A minibinder for a CMP/dCMP-type deaminase domain-containing protein

The target is a CMP/dCMP-type deaminase domain-containing protein from Crocinitomicaceae.

Target sequence: MKHTLTVQYEIIEHWSELNEQEQLLVKKAQEASLKAYAPYSNFLVGASVLLQNGEIVTGNNQENIAYPSGLCAERVALFYVGANYPDQAVQTLVVVAKGTLVKPEDCISPCGSCRQVIAESEFRQKRPIRMILVAQNGRTFVFDKASDLLVFPFGMD

Starting binder: RKGTLTIEIDERYPGFYRVRIHVRDDDDGSDRYMDFSIDPYGNIYDDDGDLYDDDDLFDLIFDFISR

The two are predicted to dock like this:
Amino acid sequence: MKHTLTVQYEIIEHWSELNEQEQLLVKKAQEASLKAYAPYSNFLVGASVLLQNGEIVTGNNQENIAYPSGLCAERVALFYVGANYPDQAVQTLVVVAKGTLVKPEDCISPCGSCRQVIAESEFRQKRPIRMILVAQNGRTFVFDKASDLLVFPFGMD
Amino acid sequence: RKGTLTIEIDERYPGFYRVRIHVRDDDDGSDRYMDFSIDPYGNIYDDDGDLYDDDDLFDLIFDFISR
Repeated sequence: MKHTLTVQYEIIEHWSELNEQEQLLVKKAQEASLKAYAPYSNFLVGASVLLQNGEIVTGNNQENIAYPSGLCAERVALFYVGANYPDQAVQTLVVVAKGTLVKPEDCISPCGSCRQVIAESEFRQKRPIRMILVAQNGRTFVFDKASDLLVFPFGMD
Repeated sequence: RKGTLTIEIDERYPGFYRVRIHVRDDDDGSDRYMDFSIDPYGNIYDDDGDLYDDDDLFDLIFDFISR
């Protein structure tokens, strides 16, 4: 059986070329990443979520020595949204990372568990979530909807 | 720069996949593609049959579109 997925992407040289609201989201995600609890990887991840009502919620990764008990930055932010703004749609999700695990120019995709949570949020709210992924050197990957990154025949998120 | 990523996934046998990645770059009008295979254990192989050491299909795709 054959499946086809088509995704529109944009790569920009530096996130400073994003609009002012999106630049604010990047700055908020960067600030959040500095407070991450990541003693095992030393890889600091920050996330910022813009809601349709204009509220901004942030998250950062919270590692645990028992890895299944940890929580990625994206899920920290999205679960807070679910708990505090259950009727608000997520408009934009920004993810940034800092550390030596990846090259400065390389984008970090959300992990499998995070991709599943993001996809369900998008499906449930019936509106696309704009994805902005910022590499350490400022290189930025933009996708019009999160589900474009997340659908597989492999039972993955 | 902007573009279109197309991913075609063909399950040839239960748990064995052939994948084609096609990237259309809007800035220079180029078309690039990459083909690979995935076995039932999730191992990813290039066209020469060599195992990709990189972990995640999405990391491979993101790397390809960024070239």

Every structure and binding effect described here is a computed prediction, and none has been measured.

1. We begin with p.Arg1Ser + p.Ser66Gln in the binder, and predicted binding is stronger. Ser1, on the first strand, keeps the backbone hydrogen bond to target Ile11 but no longer holds a positive charge near target Arg139. In the helix, Gln66 retains serine's contacts with target Arg139 and Phe141, and reaches further to touch Asp106 and hydrogen-bond to the Cys107 backbone. Either change could help. Both are carried forward into the parent, our name for the best design so far.

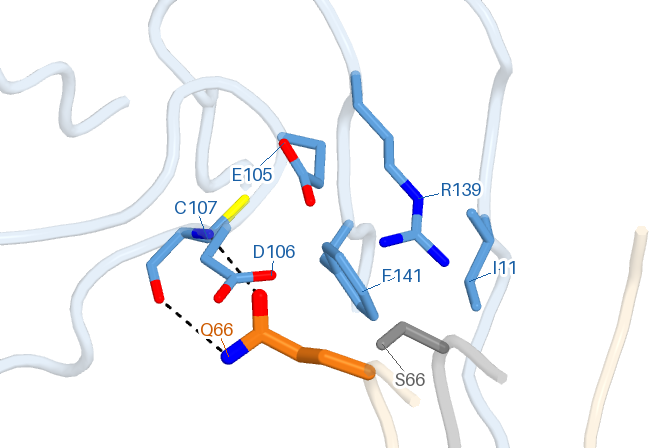
Close-up of p.Ser66Gln with target Asp106, Cys107, Arg139 and Phe141, showing the old side chain in gray, the new one in orange and target residues in blue. The close-ups each come from a single predicted structure, whose polar contacts are dashed; only those that persist from model to model count as bonds in the text.

2. The mutant p.Ile9Val + p.Ile65Lys is far inferior by the score, and has no reliable docked structure. In the parent, strand residue Ile9 touches target Phe152 and Phe154, while helix residue Ile65 lies against target Tyr9 and Phe141. Valine removes just one carbon, whereas lysine brings a charge to an aromatic surface. That makes lysine the likelier culprit, though this pair cannot prove it.

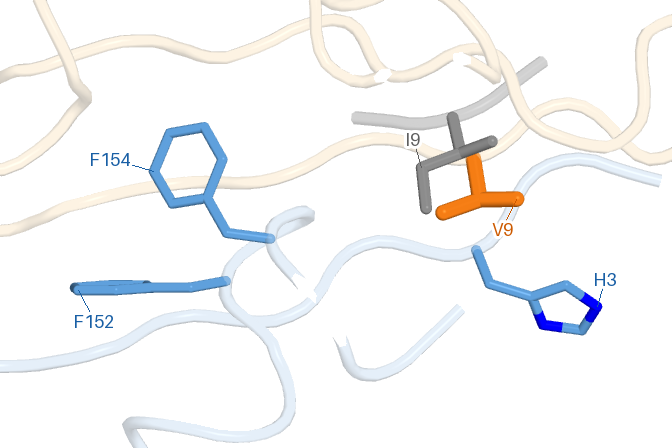
Close-up of p.Ile9Val with target His3, Phe152 and Phe154.

3. With p.Ile21Leu + p.Phe62Leu, predicted binding strengthens. Position 21, on the second strand, makes no lasting contact with the target in either form. In the helix, Phe62 touches target Cys107, Ser109, Leu133 and Phe143, while the smaller leucine meets Phe141 and Phe143. Binder Tyr17 and Ile38 also pick up target Pro153. The contacts offer no clear reason for the gain, and this mutant becomes the parent.

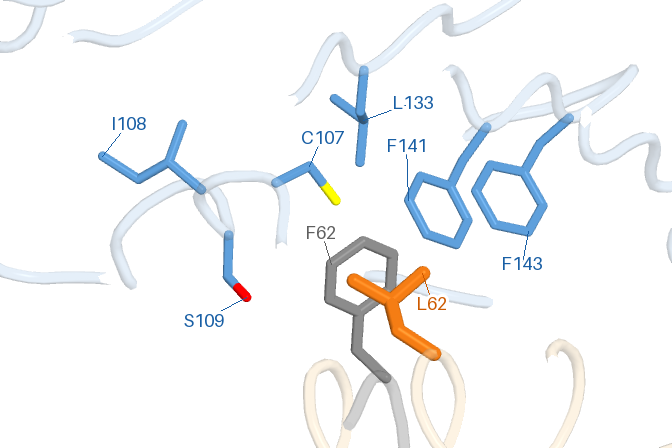
Close-up of p.Phe62Leu with target Cys107, Ser109, Leu133, Phe141 and Phe143.

4. Next comes p.Arg18Leu + p.Phe58His, for which predicted binding is much weaker and the binder cannot be placed with confidence. Arg18, on the second strand, has no regular partner on the target. The parent's Phe58, however, projects from the helix into a largely nonpolar patch including target Pro110, Met131, Leu133, Phe143 and Leu149. A more polar ring may suit that patch less well, but the replacement at 18 could also disturb the binder's own fold.

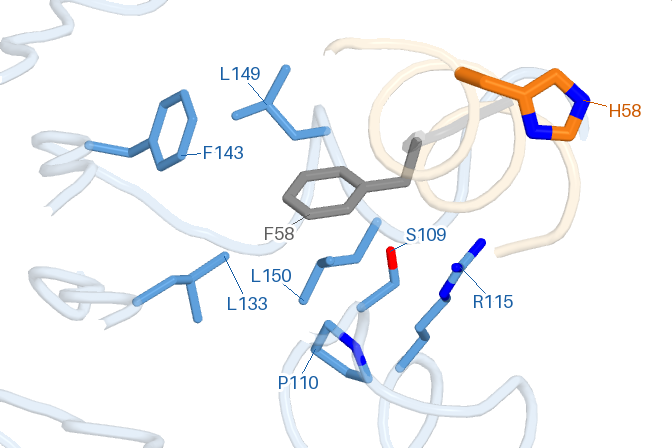
Close-up of p.Phe58His, overlaid on the parent's pose, with target Pro110, Leu133, Phe143 and Leu149.

5. The mutant p.Tyr13Ala + p.Phe58His is inferior by the score. Binder position 13 stays out of the interface before and after. His58 hydrogen-bonds to target Arg115 and rests against it, but gives up phenylalanine's broad nonpolar contact. In this parent, the polar bond apparently does not repay the lost packing, although a cost from Ala13 remains possible.

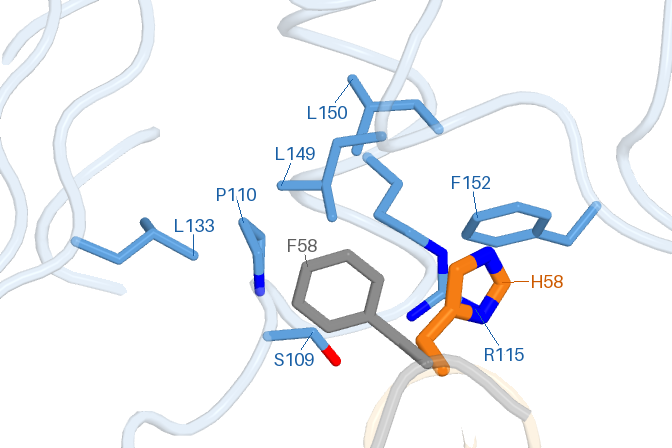
Close-up of p.Phe58His with target Pro110, Arg115, Leu133 and Leu149.

6. For p.Gly3Met + p.Leu62Phe, predicted binding is stronger. Gly3 offers only a backbone hydrogen bond to target Tyr9. Methionine keeps that bond and lays a flexible, nonpolar side chain across target Tyr9 and Ile11. The restored Phe62 trades leucine's two aromatic partners for target Cys107, Ile108, Ser109, Leu133 and Leu149. Since an earlier gain came with the opposite change at 62, Met3 is the more plausible source of this one. Both replacements enter the new parent.

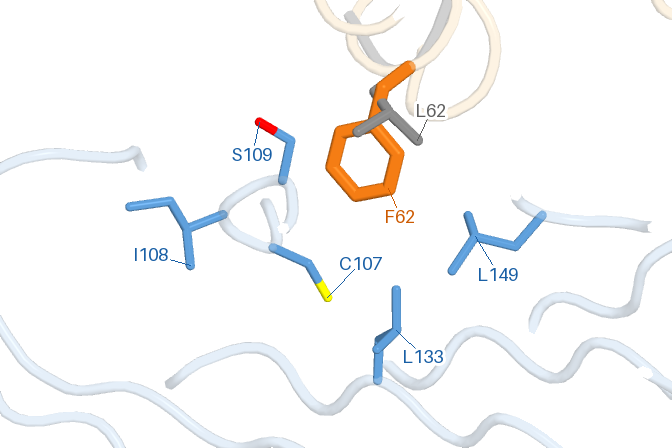
Close-up of p.Leu62Phe, with the old binder overlaid on the new pose, showing target Cys107, Ile108, Ser109, Leu133 and Leu149.

7. Introducing p.Asp56Glu + p.Phe58Asp weakens predicted binding. The parent's Asp56, in the loop before the helix, forms a salt bridge with target Arg115. Glu56 loses it and Asp58 takes it over, so the bridge merely moves. Meanwhile, phenylalanine's contacts with target Ser109, Pro110, Leu149, Leu150 and Phe152 disappear, which probably accounts for the decline.

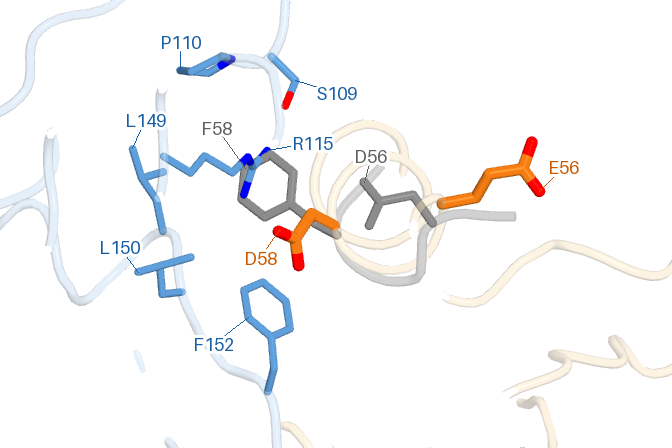
Close-up of p.Asp56Glu + p.Phe58Asp with target Pro110, Arg115, Leu149 and Phe152.

8. By the score, p.Ile7Pro + p.Asp10Asn is far inferior, and no convincing complex emerges. Binder Asp10 only grazes target Met1 and Lys2, but Ile7 pairs its backbone with target Leu5 and touches Phe152. Proline has no amide hydrogen to donate and fits poorly within a β-strand, so it likely breaks the pairing between the two chains.

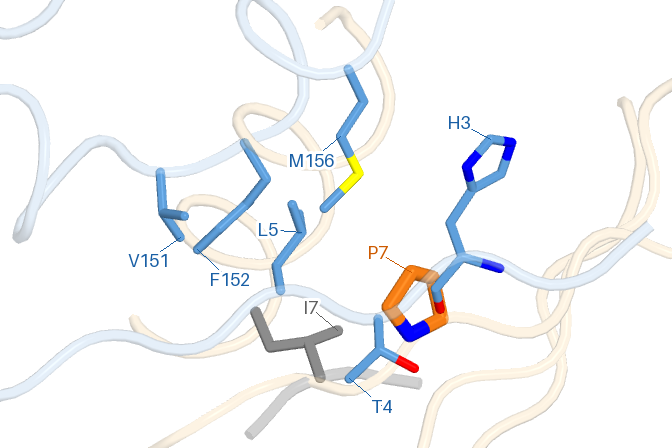
Close-up of p.Ile7Pro, overlaid on the parent's pose, with target His3, Thr4, Leu5 and Phe152.

9. With p.Arg12Gln + p.Phe58His, predicted binding is essentially unchanged. Neither residue at binder position 12 engages the target. His58 stays against target Ser109, Arg115 and Phe152 while losing Pro110, Leu149 and Leu150. It also hydrogen-bonds to Ser109, as binder Asp59 stops doing so. Histidine seems tolerable in this parent, perhaps because Met3 and Phe62 now support the interface, but a tie leaves the parent in place.

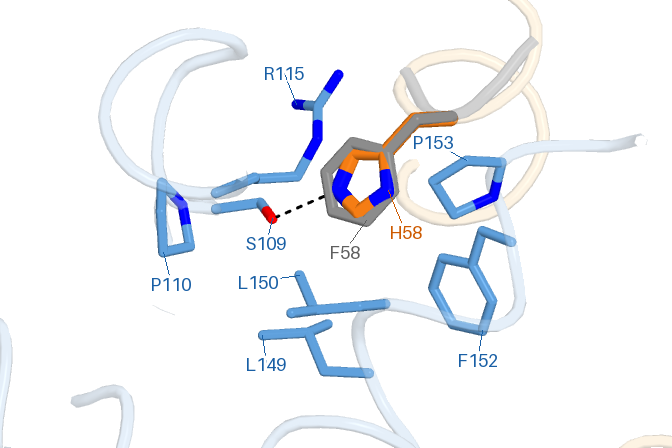
Close-up of p.Phe58His with target Ser109, Arg115, Leu149 and Phe152.

10. The mutant p.Asp28Thr + p.Phe58His is about level with the parent by the score. Binder position 28 lies in a loop and finds no consistent target partner either way. His58 again takes over the hydrogen bond to target Ser109 from binder Asp59, and it touches target Arg115. It now loses Phe152 as well, yet the thinner packing has no evident cost.

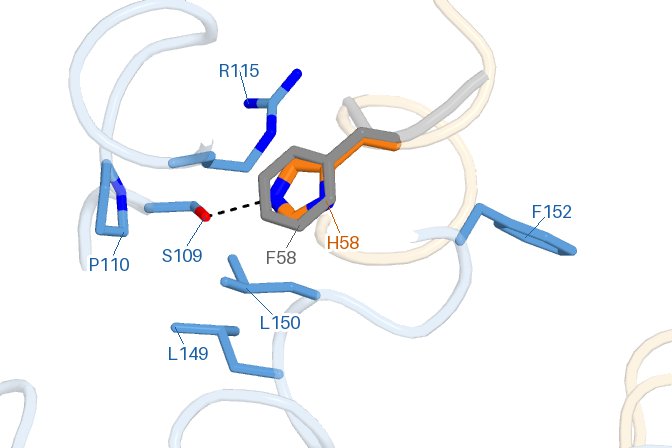
Close-up of p.Phe58His with target Ser109, Pro110, Arg115 and Phe152.

11. Now p.Tyr13Ala + p.Phe58His returns on the current parent, and predicted binding hardly moves. Ala13 remains uninvolved, while His58 bonds to target Ser109 and touches Arg115 and Phe152. Binder Phe62 and Ile65 also gain contact with that phenylalanine. The same pair was unfavorable in mutant 5, whose parent had Gly3 and Leu62, so its cost depends on the rest of the binder.

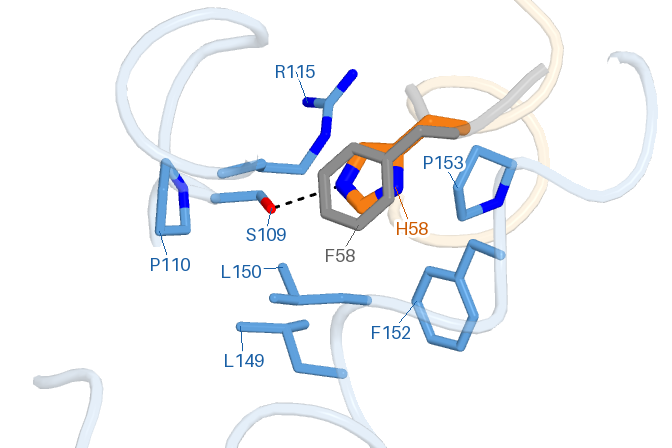
Close-up of p.Phe58His with target Ser109, Arg115, Leu150 and Phe152.

12. Restoring two starting residues, p.Ser1Arg + p.Met3Gly, makes predicted binding much weaker. The backbone bonds to target Ile11 and Tyr9 survive, but Gly3 has no side chain to cover those residues, and Arg1 again crowds the like charge of target Arg139. Phe62 is still present and does not prevent the fall. The side chains at the start of this strand evidently matter, though we cannot divide the loss between them.

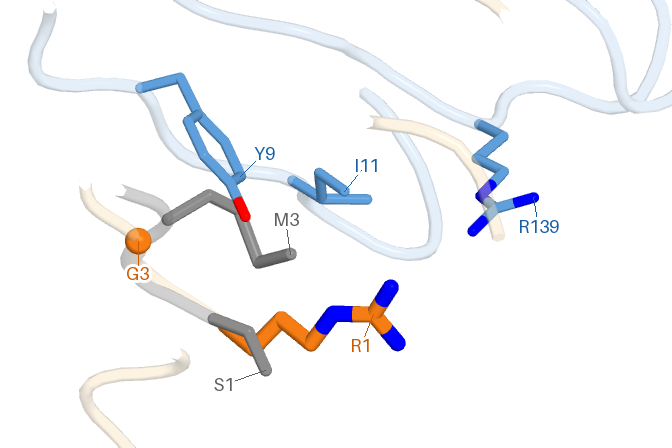
Close-up of p.Ser1Arg + p.Met3Gly with target Tyr9, Ile11 and Arg139.

13. The score puts p.Met3Thr + p.Arg67His far below the parent. Thr3 keeps its backbone bond and contact with target Tyr9, but falls short of Ile11, and binder Ser1 loses its bond to Ile11 too. At the binder's other end, His67 removes a likely repulsion between Arg67 and target Lys103, which ought to be harmless. That points to methionine's reach as the missing feature.

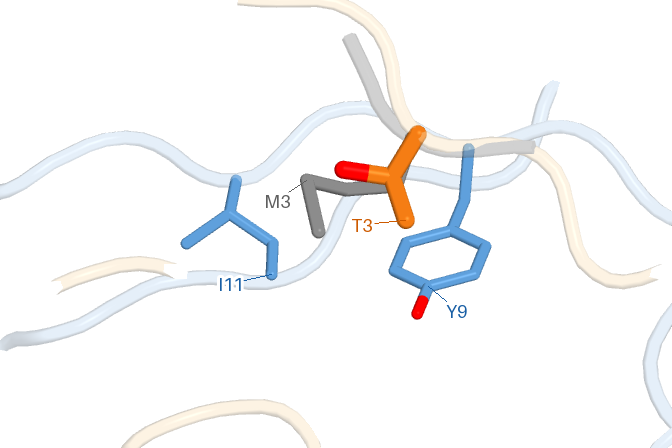
Close-up of p.Met3Thr with target Tyr9 and Ile11.

14. With p.Leu5Trp + p.Gln66Phe, predicted binding is far weaker. Binder Trp5 keeps its backbone bond to target Val7 and adds contact with target Leu5, Val7, Tyr9 and Phe152. Phe66 lies among target Tyr9, Phe141, Phe143 and Leu149, giving up glutamine's bonds to Cys107 and Arg139. The salt bridge from binder Asp56 also goes, and Phe58 loses target Ser109 and Leu149. The bulky rings appear to win their contacts by unseating the helix.

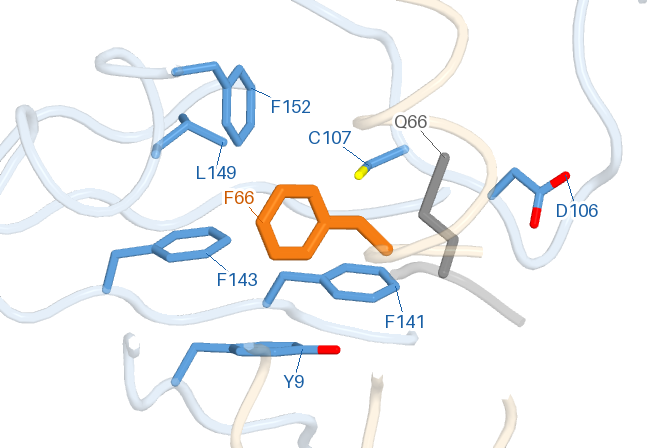
Close-up of p.Gln66Phe with target Tyr9, Cys107, Phe141, Phe143 and Leu149.

15. The mutant p.Lys2Arg + p.Gln66His is inferior by the score. Binder Lys2 rests against target Glu10, whereas arginine only brushes that stretch of strand. His66 retains contact with target Asp106 and Phe141 and the backbone bond to Arg139, but loses the hydrogen bond to the Cys107 backbone. Glutamine's flexible amide may reach that loop more easily, though Arg2 could share the blame.

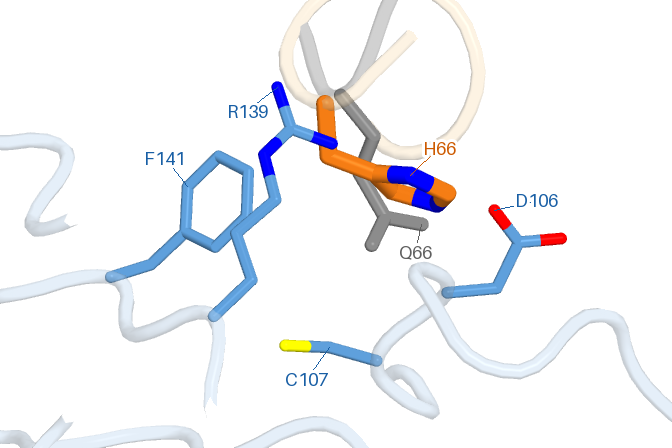
Close-up of p.Gln66His with target Asp106, Cys107, Arg139 and Phe141.

16. Predicted binding holds steady with p.Ile9Val + p.Glu11Lys, and the parent is kept. Val9 and Lys11 preserve the backbone bonds to target His3 and Met1, respectively. Because these contacts use the main chain, a slightly smaller residue and even a reversed charge can apparently be accommodated. This adds to the suspicion against Lys65 in mutant 2, although the parent there was different.

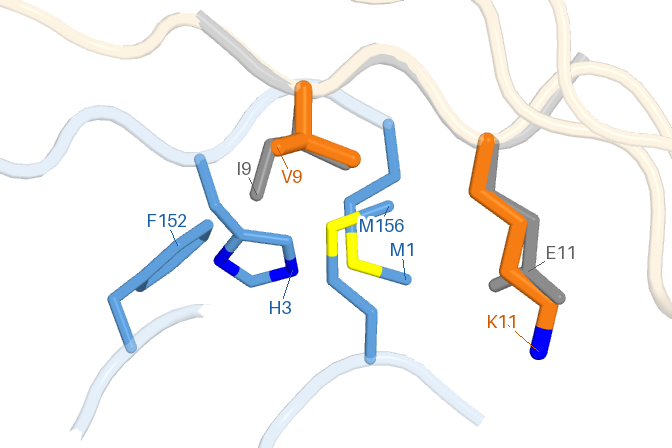
Close-up of p.Ile9Val + p.Glu11Lys with target Met1, His3 and Phe152.

17. For p.Ile9Trp + p.Phe62Trp, predicted binding is much weaker. Binder Trp9 keeps its backbone bond and spreads over target His3, Thr4, Leu5 and Phe152, but Trp62 holds none of phenylalanine's contacts. The binder shifts, its Asp56 loses target Arg115, and its Phe58 leaves target Ser109 and Pro110. One or both indole rings are probably too large for the parent's arrangement.

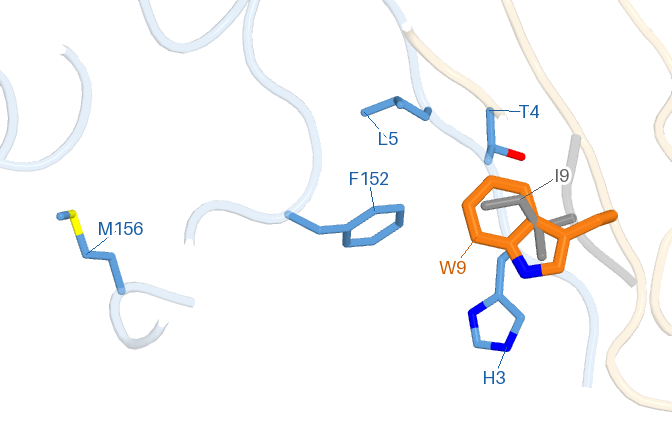
Close-up of p.Ile9Trp with target His3, Thr4, Leu5 and Phe152.

18. The mutant p.Thr6His + p.Ile9Tyr is far inferior by the score, and its position on the target is uncertain. In the parent, Thr6 only skims the target's first strand, while Ile9 pairs with target His3. With no dependable structure the cause stays open, but tryptophan's showing at binder position 9 suggests that a large ring there may disturb the fit.

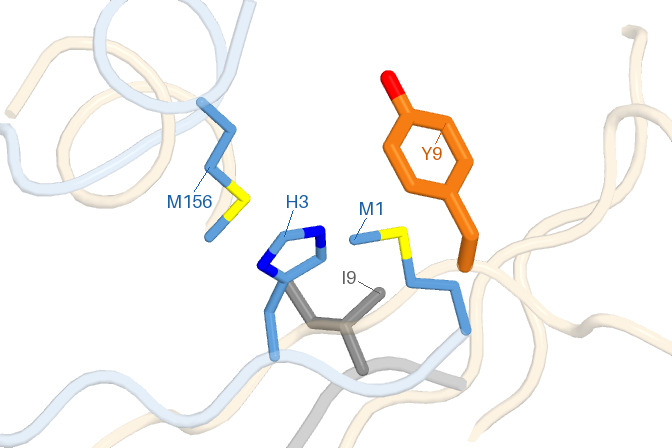
Close-up of p.Ile9Tyr, overlaid on the parent's pose, with target Met1, His3 and Met156.

The best design overall is mutant 6, which differs from the start by p.Arg1Ser + p.Gly3Met + p.Ile21Leu + p.Ser66Gln. Its interface is modelled with confidence, and its predicted binding is far stronger than the starting binder's.

Final binder: SKMTLTIEIDERYPGFYRVRLHVRDDDDGSDRYMDFSIDPYGNIYDDDGDLYDDDDLFDLIFDFIQR

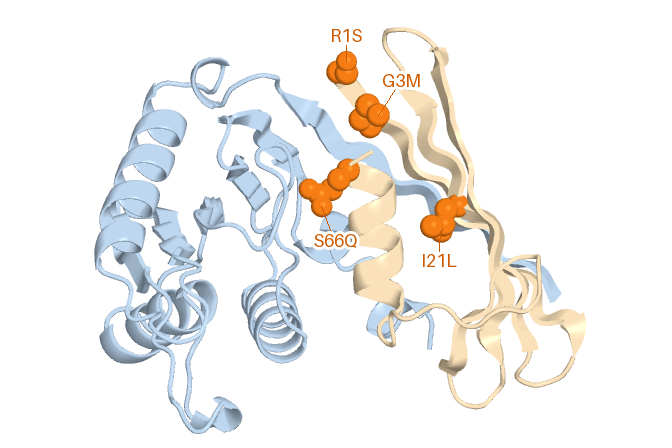
The whole final complex, with the target in pale blue, the binder in pale orange and the side chains that differ from the start as orange spheres.

So what does this target want? The predictions favor an unbroken strand, with binder positions 1, 3, 5, 7, 9 and 11 pairing antiparallel with target residues 11 back to 1. They favor uncharged serine at binder position 1, long nonpolar methionine at 3 to cover target Tyr9 and Ile11, and compact isoleucine or valine at 9.

Around the binder's helix, they favor Asp56 for the salt bridge to target Arg115, and phenylalanine at 58 and 62 for the surface around target Ser109 and Leu149. Histidine at 58 is tolerated only in the best parent, and leucine at 62 served in an earlier one. Binder position 65 suits a nonpolar residue against target Tyr9, and 66 suits glutamine, which reaches the target's Cys107 backbone.

The likely things to avoid in the binder are proline within the pairing strand, arginine at 1, a short residue at 3, aspartate at 58, lysine at 65, rings at 9 or 66, and tryptophan at 5 or 62. Each was tried alongside another replacement, so these cautions remain inferences.